A leucine on one helix of the target offers a greasy side chain just a turn away from a pair of acidic residues. The target is Rap guanine nucleotide exchange factor 1 (epac-1) from Caenorhabditis elegans, and the binder is a helical minibinder of 100 residues.

Target sequence: CGYSVMAGKAEKILEYVLETRIDALGDDISELDVFVEDFILTHDAFMPDNTVCNFLKSYYFRTPYRATRDSITDSCTEEVRCKRRVVQFVYVWCSLLRVNFFLNPVTNSFVEELFCHVIDDRKRLGGMEDILTRIGSIR

Starting binder: DPFKLKRKARQYLSEGQHDRALDVLEKALSIDPDDPFVWWFMGWVYRKMGDLEKAAEHFERAVELAPDDELYLKNLAWVYEELGRKEEAEKLYERARELE

Co-folded model of the target and the binder:
């Protein structure tokens, strides 16, 4: 494989952030999370902005499937959860960096792309209304 | 260019060069001394360095410049808590809750 050891570690750190720290915030984004702040302010040394955005896009489109099929398992619910995590992370990211997030053409362009993906996904997935509201408030 | 200076500070910070990050942020303040983001960012760097007194000083300036900013209020409250100034921290947390 052609990636550095730092790139592999970075993706695992971001995945941890999405699946643990962002999930723990829930809807209360006003809580301070030092780990997320550290990542957002320092990631450039090991995970450039475009690499973060590419990973987030890949994660956004995951369609996880559980091996068991029963009445309490819903693959659409897990798909929407991945999308919610990405949008929530981007919301925190821009909330921390403020205007500097949008002055960076990489992150600014990514928000516009993500918004379009949320619009498209709303046509086929239920449960996207909170996500649409959140990404719309970033714009 | 203040945007480039702020971006350079983040690069120095990611490399562990806290003093160089602060130098560059001070240059950004010489261009725009009323930018609450730069005051907040310097406070954050001092917090990372363990200098909580200087972190508080800089976060106080950010709150002064943006008094209705929940993030800046919570950052200052957190530092006050770490300094043992719990009553002052609680007042700031209450202000942040009132802004929701």
């Amino acid at each position: 494989c052609g990636y550095s050891v730092m790139a592999g570690k970075a993706e695992k750190i971001l995945e941890y952030v999405l699946e643990t720290r962002i999930d723990a915030l829930g809807d209360d984004i006003s809580e301070l999370d030092v780990f997320v702040e550290d990542f957002i302010l320092t990631h450039d040394a090991f995970m450039p902005d475009n690499t973060v955005c590419n990973f987030l896009k890949s994660y956004y489109f995951r369609t996880p499937y559980r091996a068991t099929r029963d009445s309490i398992t819903d693959s659409c619910t897990e798909e929407v959860r991945c999308k919610r995590r990405v949008v929530q992370f981007v919301y925190v990211w821009c909330s921390l960096l403020r205007v500097n997030f949008f002055l960076n053409p990489v992150t600014n362009s990514f928000v516009e792309e993500l918004f379009c993906h949320v619009i498209d996904d709303r046509k086929r997935l239920g449960g996207m209304e909170d996500i649409l509201t959140r990404i719309g408030s970033i714009r | 260019d203040p945007f480039k200076l702020k971006r350079k500070a983040r690069q120095y910070l990611s490399e562990g060069q806290h003093d160089r990050a602060l130098d560059v942020l001070e240059k950004a303040l010489s261009i725009d001394p009323d930018d609450p983001f730069v005051w907040w960012f310097m406070g954050w760097v001092y917090r990372k360095m363990g200098d909580l007194e200087k972190a508080a000083e800089h976060f106080e300036r950010a709150v002064e410049l943006a008094p209705d900013d929940e993030l800046y209020l919570k950052n200052l409250a957190w530092v006050y808590e770490e300094l043992g100034r719990k009553e002052e921290a609680e007042k700031l947390y209450e202000r942040a809750r009132e802004l929701e």

That leucine is the target's L41, and its acidic neighbours are E37 and D38. The site also includes a loop carrying S30 and L32, and a stretch from S95 to N104. Each trial makes substitutions in the parent, meaning the best design so far. All structures and outcomes here are computed predictions, not measurements.

## Trial 1: positions 14 and 37

With S to L at position 14 and F to L at position 37, the binder is predicted to perform far worse than the parent. In the parent, S14 rests against the target's T42, and F37 against its L97. The variant cannot be placed reliably on the target. Crowding at position 14 or loss of the ring at 37 could be responsible, and neither substitution is kept.

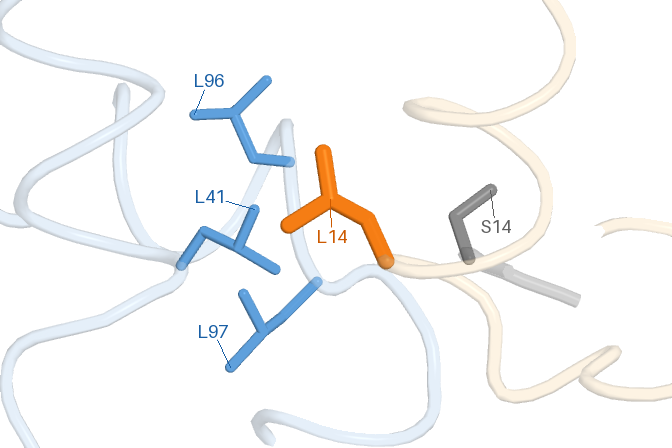
S to L at position 14, old binder overlaid on the new pose, with the old side chain gray, the new one orange and target L41, L96 and L97 blue. Dashes in these pictures mark polar contacts in a single prediction; the text counts only contacts that most of the models share.

## Trial 2: positions 41 and 48

After F to W at position 41 and K to N at position 48, the modelled grip is far looser. The parent's F41 touches target L41, and its K48 forms a salt bridge with target D38. Tryptophan adds bulk and asparagine removes a charge, so either could explain why no dependable pose emerges. The parent stays.

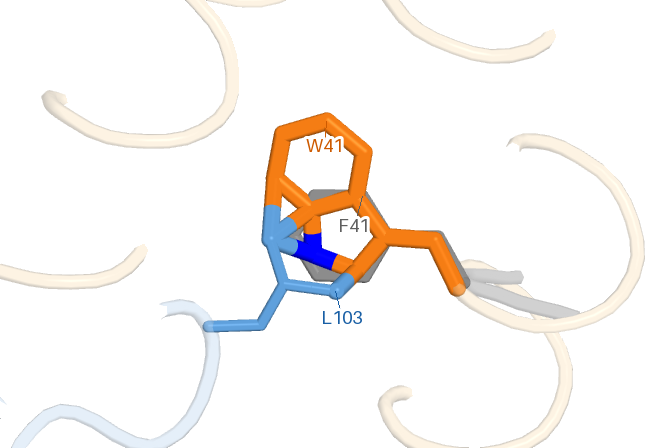
F to W at position 41, old binder overlaid on the new pose, with target L103.

## Trial 3: positions 37 and 78

Together, F to Y at position 37 and W to R at position 78 are predicted to make the binder stick more tightly. Where F37 lay against target L97, Y37 hydrogen-bonds to the backbone of L96 and leans on R98. Where W78 covered target L32, R78 hydrogen-bonds to that residue's backbone, touches V34 and forms a salt bridge with E37.

Both substitutions add polar partners, plausibly outweighing losses elsewhere, such as the salt bridge from binder R7 to target D49. Neither can be credited alone, and both are carried forward.

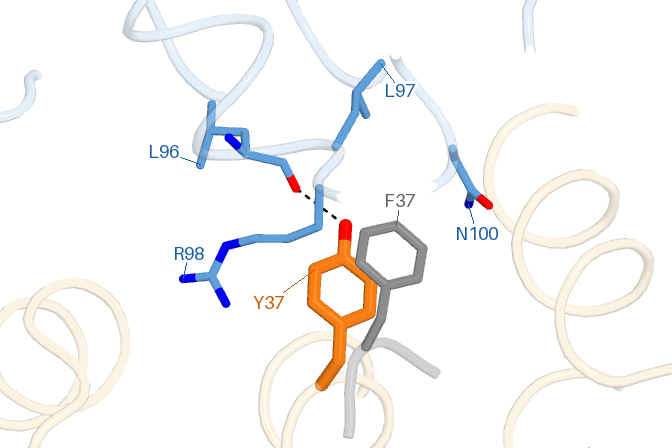
F to Y at position 37, with target L96, L97, R98 and N100.

## Trial 4: position 48

The computed outcome of K to L at position 48 is strongly negative for binding. Leucine cannot replace the lysine's salt bridge with target D38, and the binder loses its well-defined placement. Because this substitution comes alone, it suggests that the charge pair matters. K48 stays.

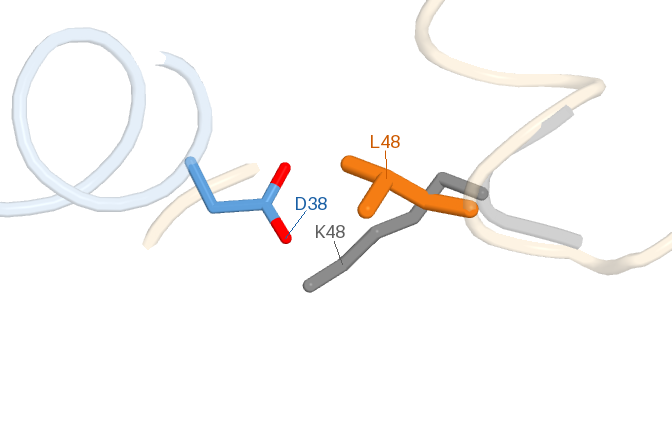
K to L at position 48, with target D38.

## Trial 5: positions 10 and 37

With R to E at position 10 and Y to F at position 37, predicted binding weakens sharply. The parent's R10 lies against target L41 and L97, while its Y37 bonds to the backbone of target L96. The variant has no trustworthy pose. Phenylalanine lacks the hydroxyl, and glutamate may be repelled by the target's D44 and D49, but the two effects cannot be separated. Both substitutions are dropped.

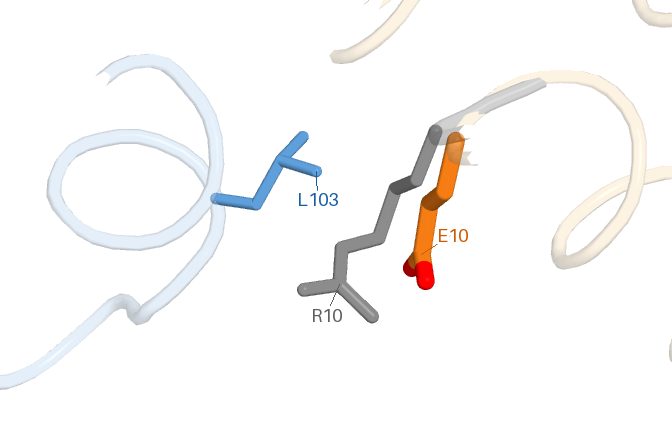
R to E at position 10, old binder overlaid on the new pose, with target L103.

## Trial 6: position 6

Given K to W at position 6, the binder is predicted to outperform the parent. The lysine only grazes target N100, whereas tryptophan lies against both N100 and L97. Its broad ring probably covers that leucine better than a flexible, charged chain can. Binder R10 trades its contact with target L97 for a hydrogen bond to H43, and binder L13 regains target T42. W6 is carried forward.

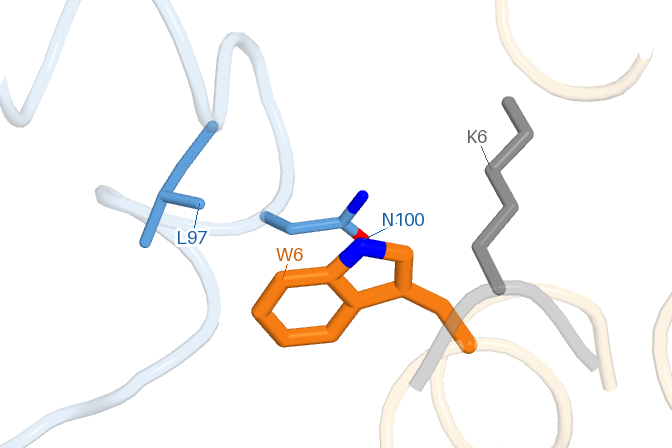
K to W at position 6, with target L97 and N100.

## Trial 7: position 71

After L to W at position 71, the modelled grip is about as tight as before. Leucine touches target L96 and R98, while tryptophan meets S30, L32 and S95 instead. The larger side chain seems to exchange one patch for another without net gain, so L71 stays.

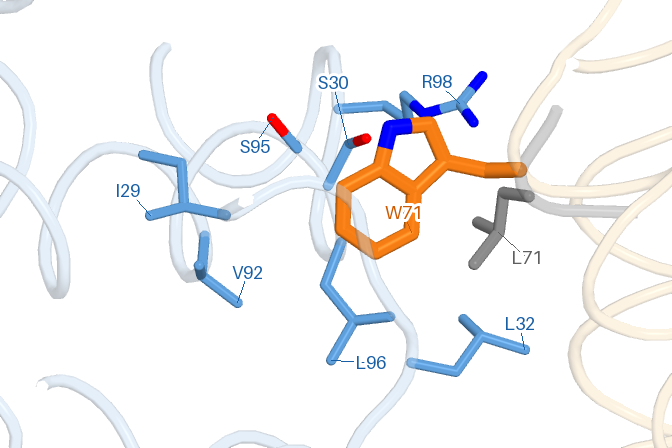
L to W at position 71, with target I29, S30, L32, V92, S95, L96 and R98.

## Trial 8: position 47

Put simply, R to Y at position 47 is expected to make the binder stick far less tightly. The parent's R47 only brushes target V34, so its contacts do not explain why the variant lacks a reliable pose. This arginine does pair with target E37 in the starting design and in trial 7, which suggests that its charge is useful here. R47 stays.

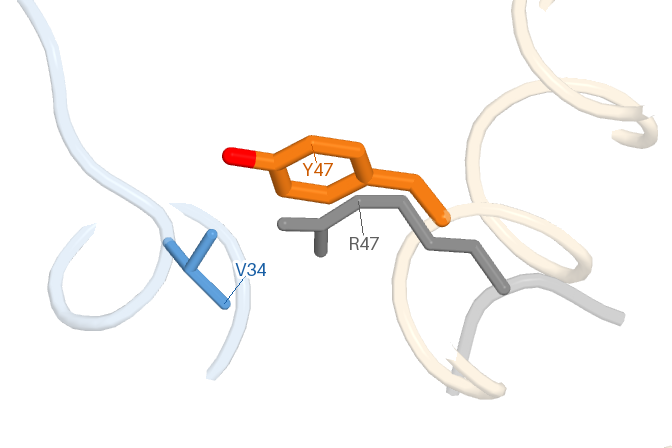
R to Y at position 47, with target V34.

## Trial 9: position 75

Against the parent, N to W at position 75 is computed to be negative for binding. Asparagine scarcely reaches target L32 and E37. Tryptophan presses against both, adds L96 and hydrogen-bonds to E37. Elsewhere, however, the binder's F3, L13 and L71 lose contact with target N104, T42 and L96, respectively. The large ring may fit only by shifting the rest of the interface, and it is not kept.

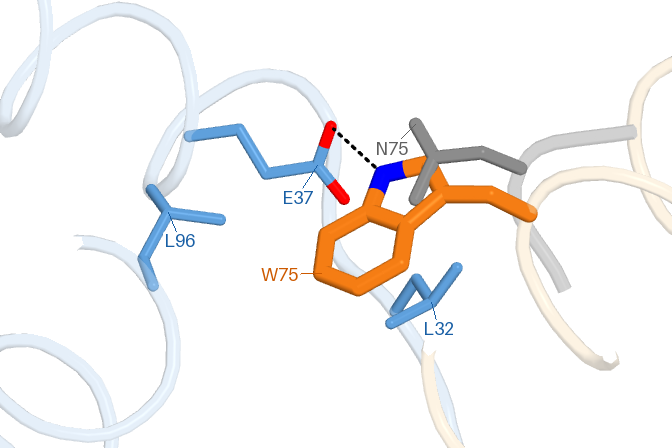
N to W at position 75, with target L32, E37 and L96.

## Trial 10: position 41

With F to S at position 41, predicted binding falls steeply. Phenylalanine gives target L41 a hydrophobic partner, which a small, polar serine probably cannot replace. The variant has no convincing placement, and F41 stays.

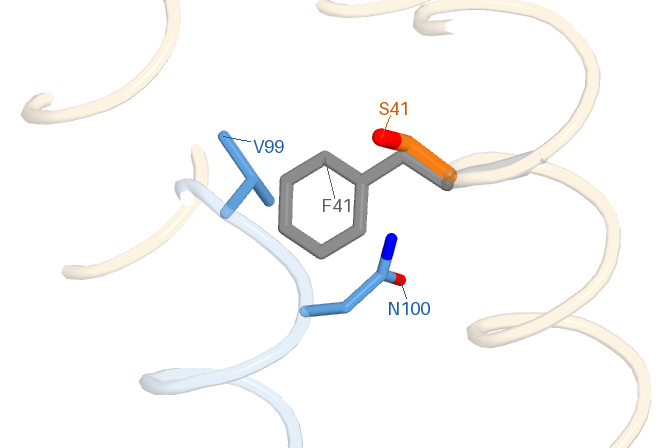
F to S at position 41, old binder overlaid on the new pose, with target V99 and N100.

## Trial 11: position 75

Given N to L at position 75, the binder is predicted to underperform the parent. Leucine firms up the asparagine's faint contact with target L32 but does not engage E37. Meanwhile, binder W44 loses its hydrogen bond to target E37 and its contact with D38, which may cost more than the leucine gains. The parent is unchanged.

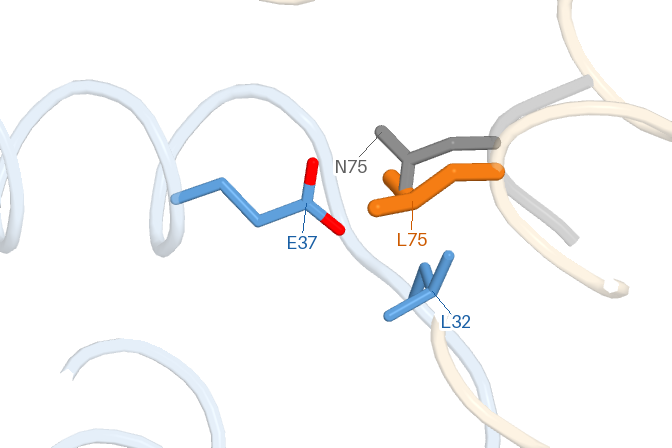
N to L at position 75, with target L32 and E37.

## Trial 12: position 75

After N to F at position 75, the modelled grip is tighter than before. Where asparagine makes only glancing contact, phenylalanine settles against target L32, E37 and L96, although binder L71 loses target L96 and R98, and binder R78 loses target V34.

A likely reading is that this ring spans a patch that leucine cannot, with less bulk than tryptophan. Tryptophan touches the same target residues, so those contacts alone do not explain the difference. F75 is carried forward.

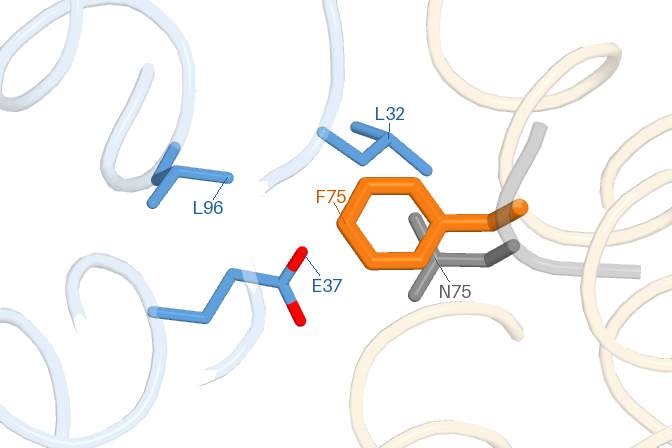
N to F at position 75, with target L32, E37 and L96.

## Trial 13: position 3

Changing F to Y at position 3 is predicted to leave the binder sticking much as before. Both rings lie against target N100, L103 and N104, and the added hydroxyl finds no hydrogen-bond partner on the target. F3 stays.

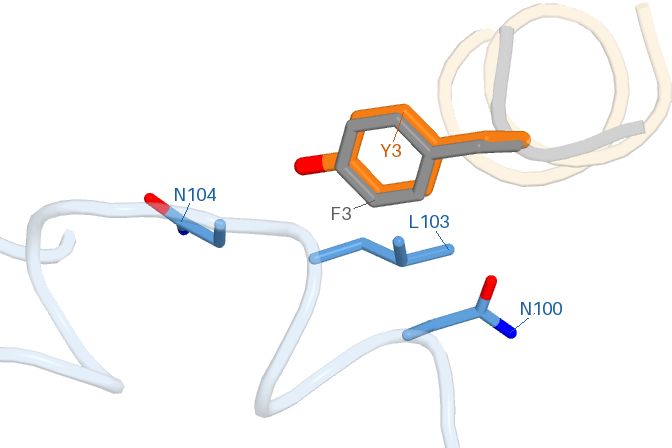
F to Y at position 3, with target N100, L103 and N104.

## Trial 14: position 44

The computed outcome of W to Y at position 44 is essentially flat for binding. Tryptophan hydrogen-bonds to target E37 and lies across E37, D38 and L41. Tyrosine keeps L41 and bonds to D38 instead. Either ring apparently offers a nonpolar face to the leucine and a donor to an acid. W44 stays.

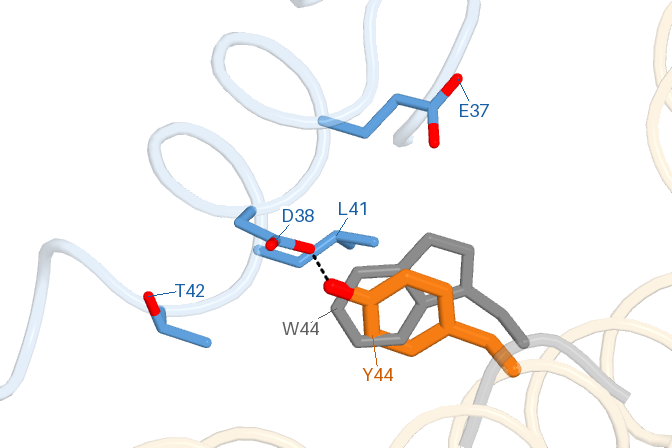
W to Y at position 44, with target E37, D38, L41 and T42.

## What this target wants

The best design overall comes from trial 12 and is predicted to bind far better than the start. It carries K to W at position 6, F to Y at position 37, N to F at position 75 and W to R at position 78.

Final binder: DPFKLWRKARQYLSEGQHDRALDVLEKALSIDPDDPYVWWFMGWVYRKMGDLEKAAEHFERAVELAPDDELYLKFLARVYEELGRKEEAEKLYERARELE

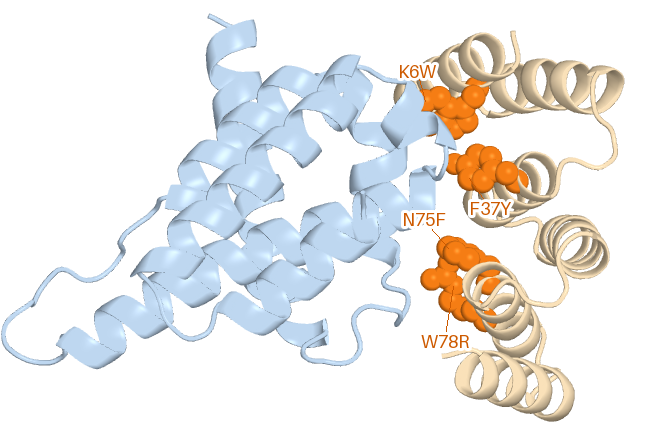
The whole final complex, with the target pale blue, the binder pale orange and side chains that differ from the start as orange spheres.

The predictions favor aromatic side chains over the target's leucines. Binder F41 and either W or Y at position 44 meet target L41, binder W6 covers target L97, and binder F75 spans target L32 and L96. At binder position 3, F and Y serve about equally.

They also favor positive charge and hydrogen-bond donors around those rings. That means keeping binder K48 and R47 near target D38 and E37. Binder Y37 and R78, supported as a pair, reach the target's L96 backbone and E37, respectively. Binder R10, never varied alone, engages the target's I40 backbone, H43 and D49 in the final model.

The predictions argue against removing the charge at binder position 47 or 48, putting a small polar residue at 41, or using leucine or tryptophan at 75. Extra bulk at 71 brings no gain, so a larger side chain is best judged by its predicted effect on the whole interface.